Engineer: The target is a valyl-tRNA synthetase tRNA-binding arm domain-containing protein from Strongyloidea, and the binder is a nanobody, numbered sequentially along its chain.

Target sequence: MTPRSMKQVTTGPRQPIAAVFKANAAITPQEQLQKKIDKIKLKLTEIAKLEERINSGDIIPLPNQVAKVNRKTEYENEIEKLTEEMEKL

Starting design: QVQLVESGGGLVQAGGSLRLSCAASGFTVSSYGIHWYRQAPGKEREWVAAILSGDGATHYADSVKGRFTISRDNAKNTVYLQMNSLKPEDTAVYYCNVYTRDSSGLLQNYWGQGTQVTVSS

Predicted starting complex, target first:
């Protein structure tokens, strides 16, 4: 019994195992773009929370926090580019 | 055009009182947190007090708690710093400050020109 035969214990065509192995070994272009989009959405959420506290006066921002908030437009543009790229796939 | 103009500074005896004004234009003072800072000669600029947007919650540095009161008059678009029981250590230029976005959408830090407060012993 080899390490690969353990992955095939449940029997069936090798094609399903190959497809699973292929998916585990490589991310589709759609999955790669979606992961990038999701990461940027998290950054935009962090920016929105930080900006809300700055605007209310709750915190005095450090220079790097101001710089982070000011990347908002850059991130919004990147999401638009990635979304258009995904729609063309 | 965001602008902040401080006034009300002057010379006062220790134990006396002054009220500073921060007249704002280009934004609505109740929509943003407004801070007071001060800078004594040869020292770093230090935070003094804040009034928050909305309900106007207030916060103070430990060195001024119980002596200074920050307030807001929305009809005049002006923030005040009432300074009581003044000490020589309160001698400084006082600045008001706001963070808001400029016309290009960049978050900017705006300061007034400052007003001098001198407390004699």
């Amino acid at each position: 019994m080899t390490p690969r035969s353990m992955k095939q214990v449940t029997t069936g065509p090798r094609q399903p195992i190959a497809a699973v192995f292929k998916a585990n070994a490589a991310i589709t272009p759609q999955e790669q773009l979606q992961k990038k989009i999701d990461k940027i959405k998290l950054k935009l959420t962090e920016i929105a929370k930080l900006e809300e506290r700055i605007n209310s006066g709750d915190i005095i921002p450090l220079p790097n926090q101001v710089a982070k908030v000011n990347r908002k437009t850059e991130y919004e543009n990147e999401i638009e580019k990635l979304t258009e790229e995904m729609e063309k796939l | 055009q965001v602008q902040l103009v401080e006034s009300g500074g002057g010379l006062v005896q220790a134990g006396g009182s002054l009220r500073l004004s921060c007249a704002a234009s280009g934004f609505t003072v109740s929509s943003y947190g407004i801070h007071w800072y001060r800078q004594a000669p040869g020292k770093e600029r230090e935070w003094v007090a804040a009034i928050l947007s909305g309900d106007g919650a207030t916060h103070y540095a430990d060195s001024v708690k119980g002596r200074f009161t920050i307030s807001r008059d929305n009809a005049k678009n002006t923030v005040y710093l009432q300074m009581n029981s003044l000490k020589p250590e309160d001698t400084a230029v006082y600045y008001c400050n706001v963070y808001t976005r400029d016309s290009s959408g960049l978050l900017q830090n705006y300061w007034g020109q400052g007003t001098q407060v001198t407390v004699s012993s």

How does the nanobody sit?

Analyst: Every structure and binding outcome here is a computed prediction, not a measurement. The nanobody covers two helical stretches of the target and the loop between them. In CDR1, Y32 and G33 meet the target's N55, while H35 lies against G57 and I60, sharing the latter with framework W47. In CDR2, L52 covers target residues S56 to D58, and S53 forms a backbone hydrogen bond with S56. From CDR3, Y99 and L107 cover a hydrophobic patch around the target's I54, L106 touches N70, and R101 pairs with E51.

Engineer: Take Y32A+L52Y first. The binder's Y32 rests on the target's N55, and L52 on S56, G57 and D58.

Analyst: This mutant is predicted to be strongly deleterious, with no reliable binding pose. Alanine may give up packing, or tyrosine may crowd the target's loop, but the two effects cannot be separated.

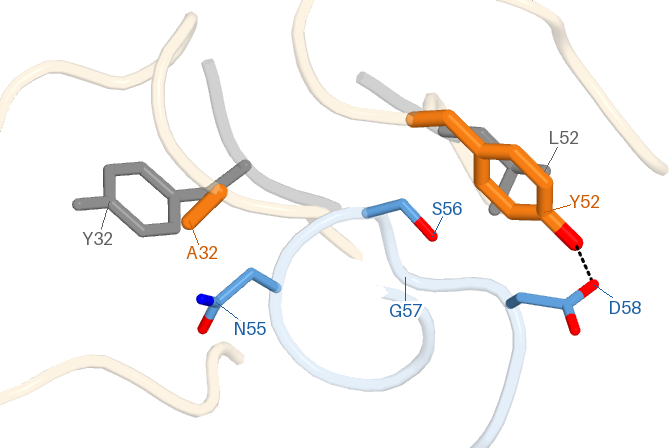
Y32A+L52Y near target N55, S56, G57 and D58, with old side chains gray, new ones orange and target residues blue. These views use one predicted model apiece and draw its polar contacts as dashes; some don't hold up in repeat predictions, and the text doesn't count them.

Engineer: What about L107N? That leucine lies against the target's I54 and V69 and makes a backbone hydrogen bond to N70.

Analyst: The edit is predicted to be highly deleterious, and the complex loses any dependable arrangement. Asparagine is similar in size but polar, so it probably suits those two greasy side chains poorly.

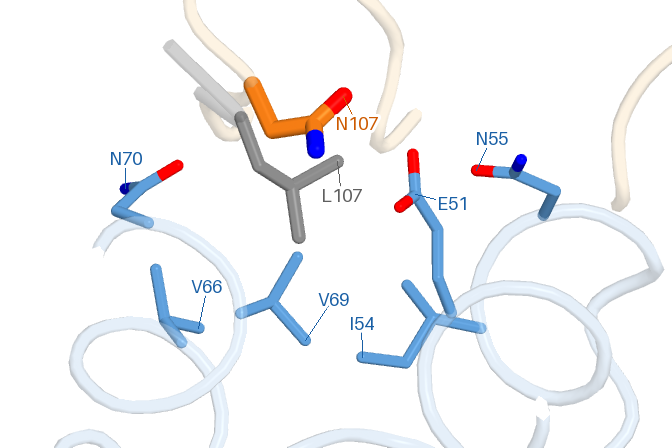
L107N overlaid on the parent's pose, near target I54, V69 and N70.

Engineer: And Y99K, replacing the ring that sits against the target's I54, P61 and V66?

Analyst: It is predicted to be severely deleterious. No convincing pose emerges, plausibly because lysine trades a broad ring for a thin chain and brings a charge into nonpolar surroundings.

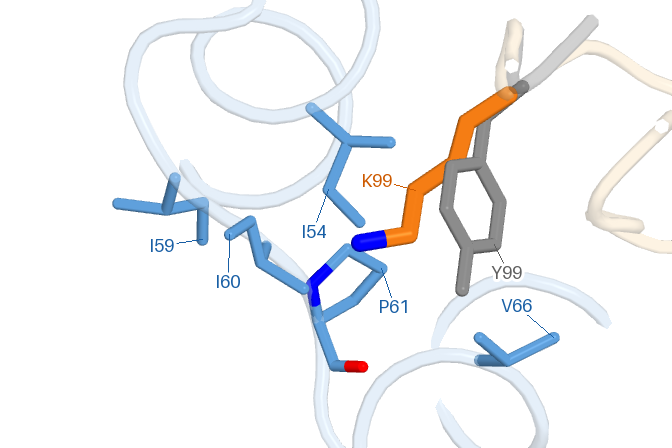
Y99K overlaid on the parent's pose, near target I54, P61 and V66.

Engineer: Next is G33H+L52N. The binder's G33 bonds backbone to backbone with the target's N55, and L52 covers S56 to D58.

Analyst: Together they are predicted to be strongly deleterious, leaving the binding mode uncertain. A side chain at 33 could obstruct the close approach of the backbones, though losing the leucine may also matter.

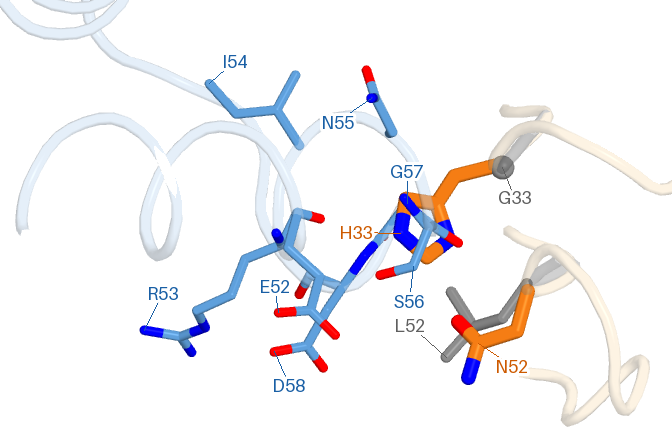
G33H+L52N overlaid on the parent's pose, near target N55, S56, G57 and D58.

Engineer: How does L107P fare, at the leucine touching the target's I54, V69 and N70?

Analyst: Proline there is predicted to be very deleterious, and no trustworthy pose results. Although nonpolar, it has less reach than leucine, lacks a backbone NH and restricts the chain, any of which could disrupt the fit.

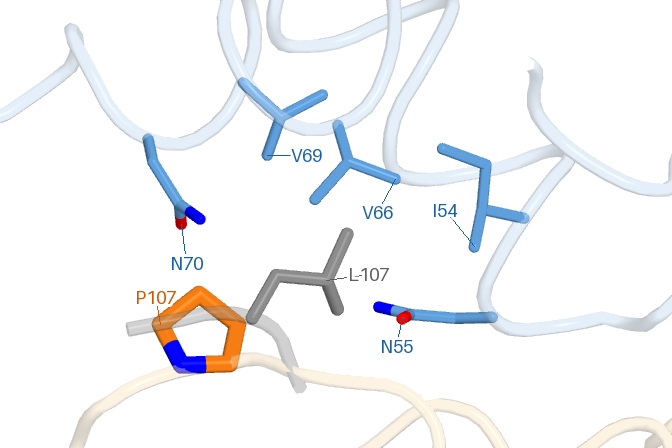
L107P overlaid on the parent's pose, near target I54, V69 and N70.

Engineer: Consider A57G+Y99W. The binder's A57, in CDR2, has no lasting target contact, while Y99 meets I54, P61 and V66.

Analyst: This pair is predicted to be beneficial, and the mutant becomes the parent sequence. W99 keeps the same three partners, and R101 gains a hydrogen bond to the backbone of the target's V69. The larger ring may cover the hydrophobic patch more fully, but glycine could also help by relaxing CDR2, so neither edit gets sole credit.

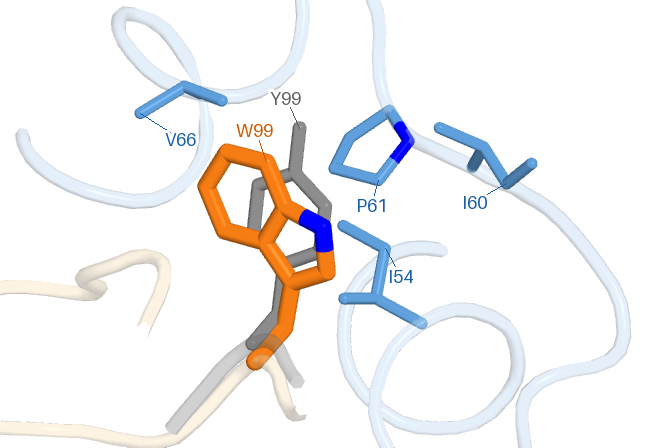
Y99W with target I54, I60, P61 and V66.

Engineer: Then L52R+L107R? In this parent, L52 touches the target's G57, and L107 still meets I54, V69 and N70.

Analyst: The combination is predicted to be severely deleterious, with no credible placement on the target. Given the earlier mutants at 107, a charge against the hydrophobic patch is the likelier cause, though this pair alone cannot show it.

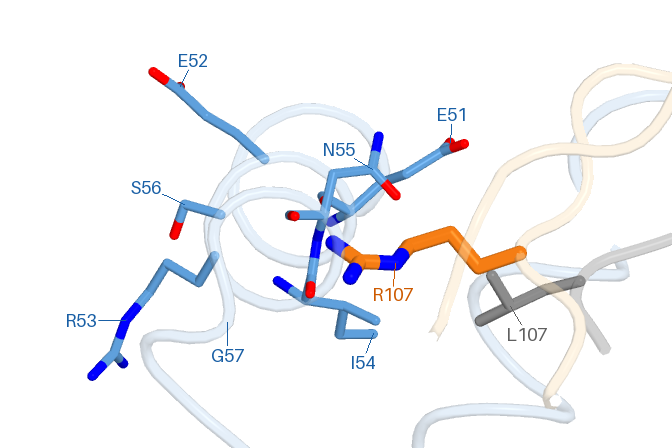
L107R overlaid on the parent's pose, near target I54, N55 and S56.

Engineer: What does N109P do? That CDR3 asparagine makes no persistent contact with the target.

Analyst: It is predicted to be beneficial and joins the parent sequence. P109 also stays off the target, while the binder's H35 regains its contact with the target's G57. Proline may stiffen the base of CDR3 in a useful shape, but that is an inference.

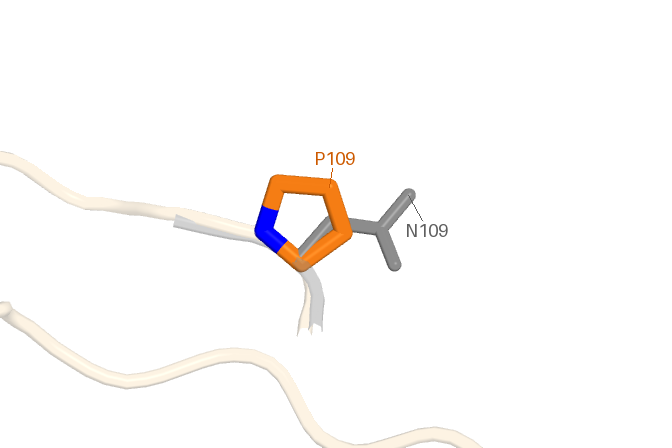
N109P, with no target residue close enough to be drawn.

Engineer: Now L52R+G105L. The binder's L52 lies against the target's G57 and D58, and G105 only grazes N70.

Analyst: The net effect is predicted to be neutral, so the parent sequence stays. R52 forms a salt bridge with D58, and L105 finds no regular partner. The binder loses the G33 backbone bond to the target's S56 and the H35 contact with G57, while R101 no longer sits near the like-charged K72. Gains and losses may roughly cancel.

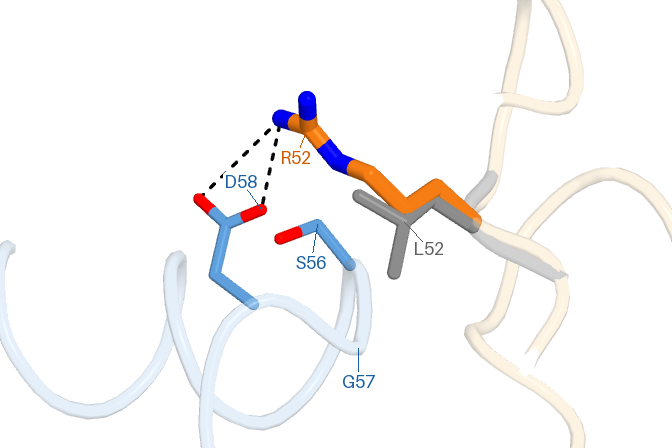
L52R with target S56, G57 and D58.

Engineer: What about L107K, again replacing the leucine against the target's I54, V69 and N70?

Analyst: Lysine is predicted to be highly deleterious, yielding no well-defined complex. Its long hydrocarbon stem apparently cannot stand in for a branched, uncharged side chain on this patch.

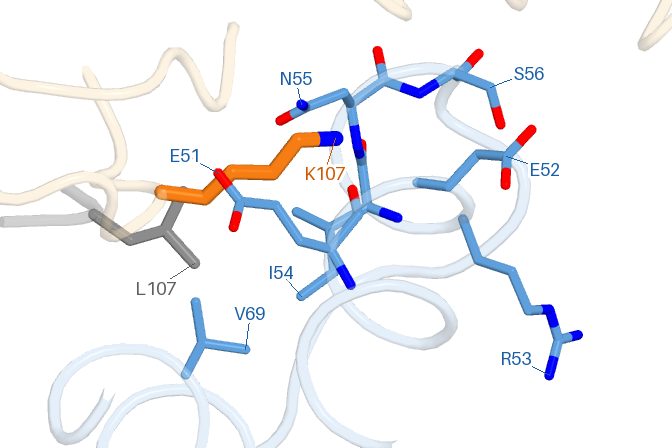
L107K overlaid on the parent's pose, near target I54 and V69.

Engineer: And L52R by itself, in place of the leucine on the target's G57 and D58?

Analyst: Alone, it is predicted to be neutral and is not kept. The salt bridge to D58 appears again, and the binder's G33 again loses its bond to S56, perhaps offsetting the gain. This tolerance also points to L107R as the main problem in L52R+L107R, although the parent differed then.

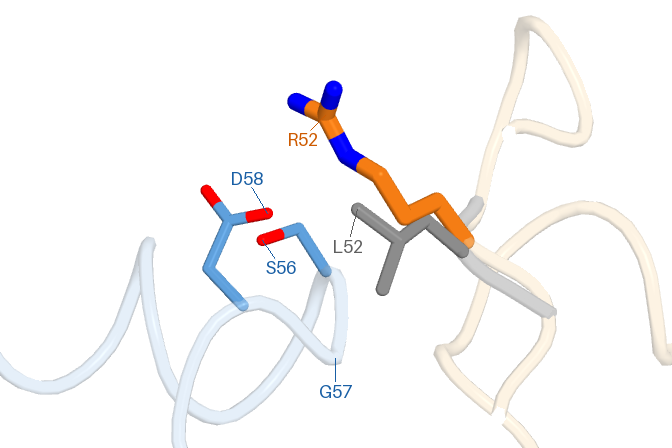
L52R with target S56, G57 and D58.

Engineer: How about L52V, shortening that same side chain over the target's G57 and D58?

Analyst: This one is predicted to be deleterious. V52 touches only the target's S56. Leucine and arginine both reach D58, so valine may simply be too short to span the loop.

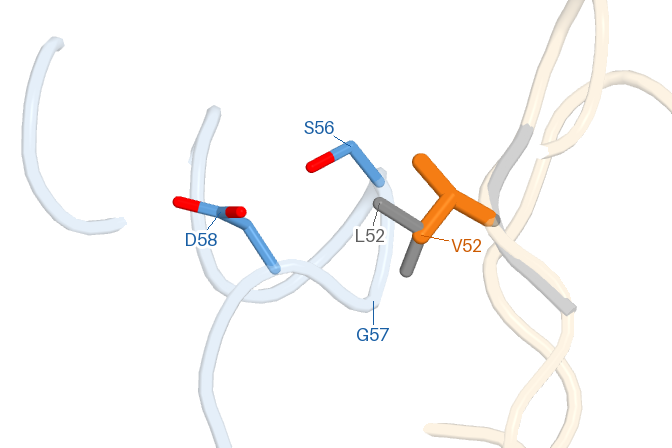
L52V with target S56, G57 and D58.

Engineer: Take R101N+G105L. The binder's R101 has a salt bridge to the target's E51, bonds to the V69 backbone and lies near K72; G105 just brushes N70.

Analyst: The mutant is predicted to be deleterious. N101 makes a hydrogen bond to E51, but the salt bridge and the V69 bond are gone, and L105 hardly meets N70. Losing arginine's charge and reach is the likelier cause, since G105L was tolerated alongside L52R, but neither edit appears alone.

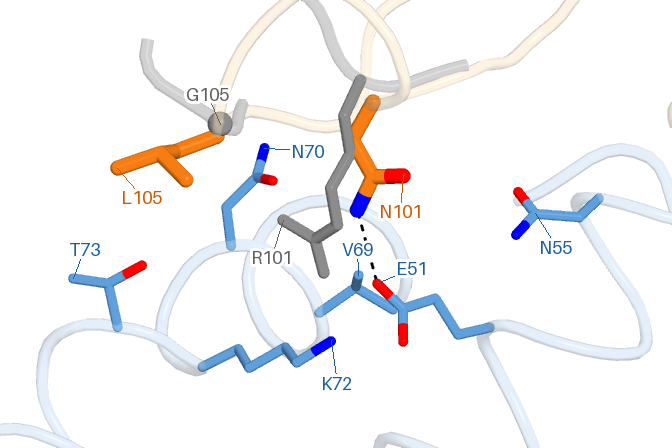
R101N+G105L with target E51, V69, N70 and K72.

Engineer: What of G33N+L106G? The binder's G33 now bonds to the backbones of the target's N55 and S56, and L106 leans on N70.

Analyst: These edits are predicted to be strongly deleterious, and no pose can be trusted. As with histidine, there may be no room for a side chain at 33. Glycine at 106 could equally remove packing and loosen CDR3.

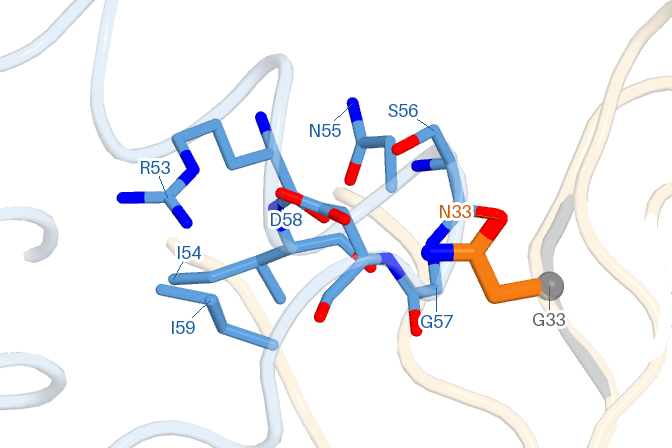
G33N overlaid on the parent's pose, near target N55, S56 and G57.

Engineer: Next, R101G+L107P. The arginine engages the target's E51 and V69, and the leucine I54, V69 and N70.

Analyst: Changing both is predicted to be severely deleterious, without a reliable docking arrangement. L107P alone already had that effect in the starting design, so this says little about R101G.

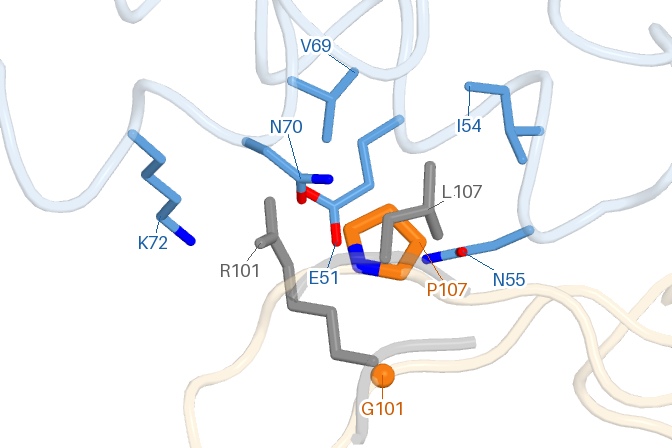
R101G+L107P overlaid on the parent's pose, near target E51, I54, V69 and N70.

Engineer: And T100K+Q108R? Neither of these CDR3 residues is in regular contact with the target.

Analyst: The pair is predicted to be beneficial and enters the parent sequence. K100 and R108 also stay clear of the target, so contacts do not explain the gain. Loop shape or longer-range electrostatics might contribute, and either edit could be responsible.

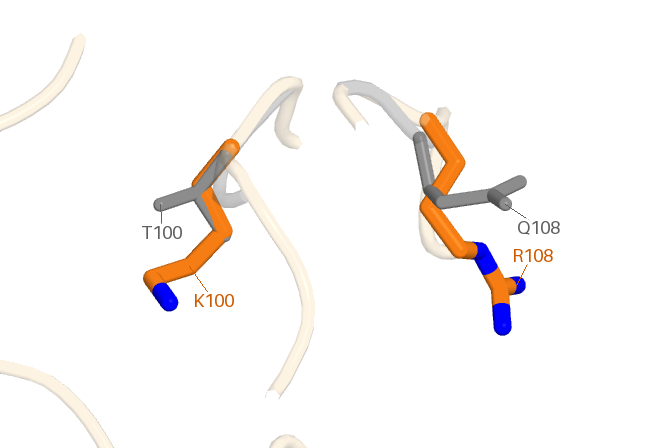
T100K+Q108R, with no target residue close enough to be drawn.

Engineer: Which design comes out best overall?

Analyst: That last mutant, carrying A57G+Y99W+T100K+Q108R+N109P. It is predicted to be far better than the starting design, with a confidently modelled interface.

Final design: QVQLVESGGGLVQAGGSLRLSCAASGFTVSSYGIHWYRQAPGKEREWVAAILSGDGGTHYADSVKGRFTISRDNAKNTVYLQMNSLKPEDTAVYYCNVWKRDSSGLLRPYWGQGTQVTVSS

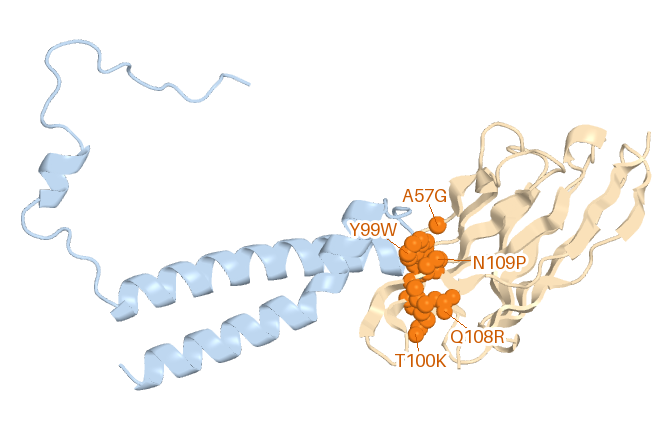
The whole final complex, with the target pale blue, the binder pale orange and side chains that differ from the start as orange spheres.

Engineer: So what does this target want from a binder?

Analyst: The predictions favor hydrophobic cover for the target's I54, P61, V66 and V69: a large aromatic at binder position 99, tryptophan in the best design, and leucine at 107. They favor arginine at 101, reaching the target's E51 and the V69 backbone, and probably glycine at 33, beside the backbones of N55 and S56, though both positions changed only in pairs. Binder position 52 appears to need enough reach for the target's D58, with leucine and arginine about equal. The binder's Y32, H35, W47, S53 and L106 complete the interface, but their individual importance is untested.

Away from the contacts, the predictions favor proline at binder position 109 and the K100 and R108 pair. They argue against lysine at 99, polar, charged or proline residues at 107, valine at 52, and probably added bulk at 33.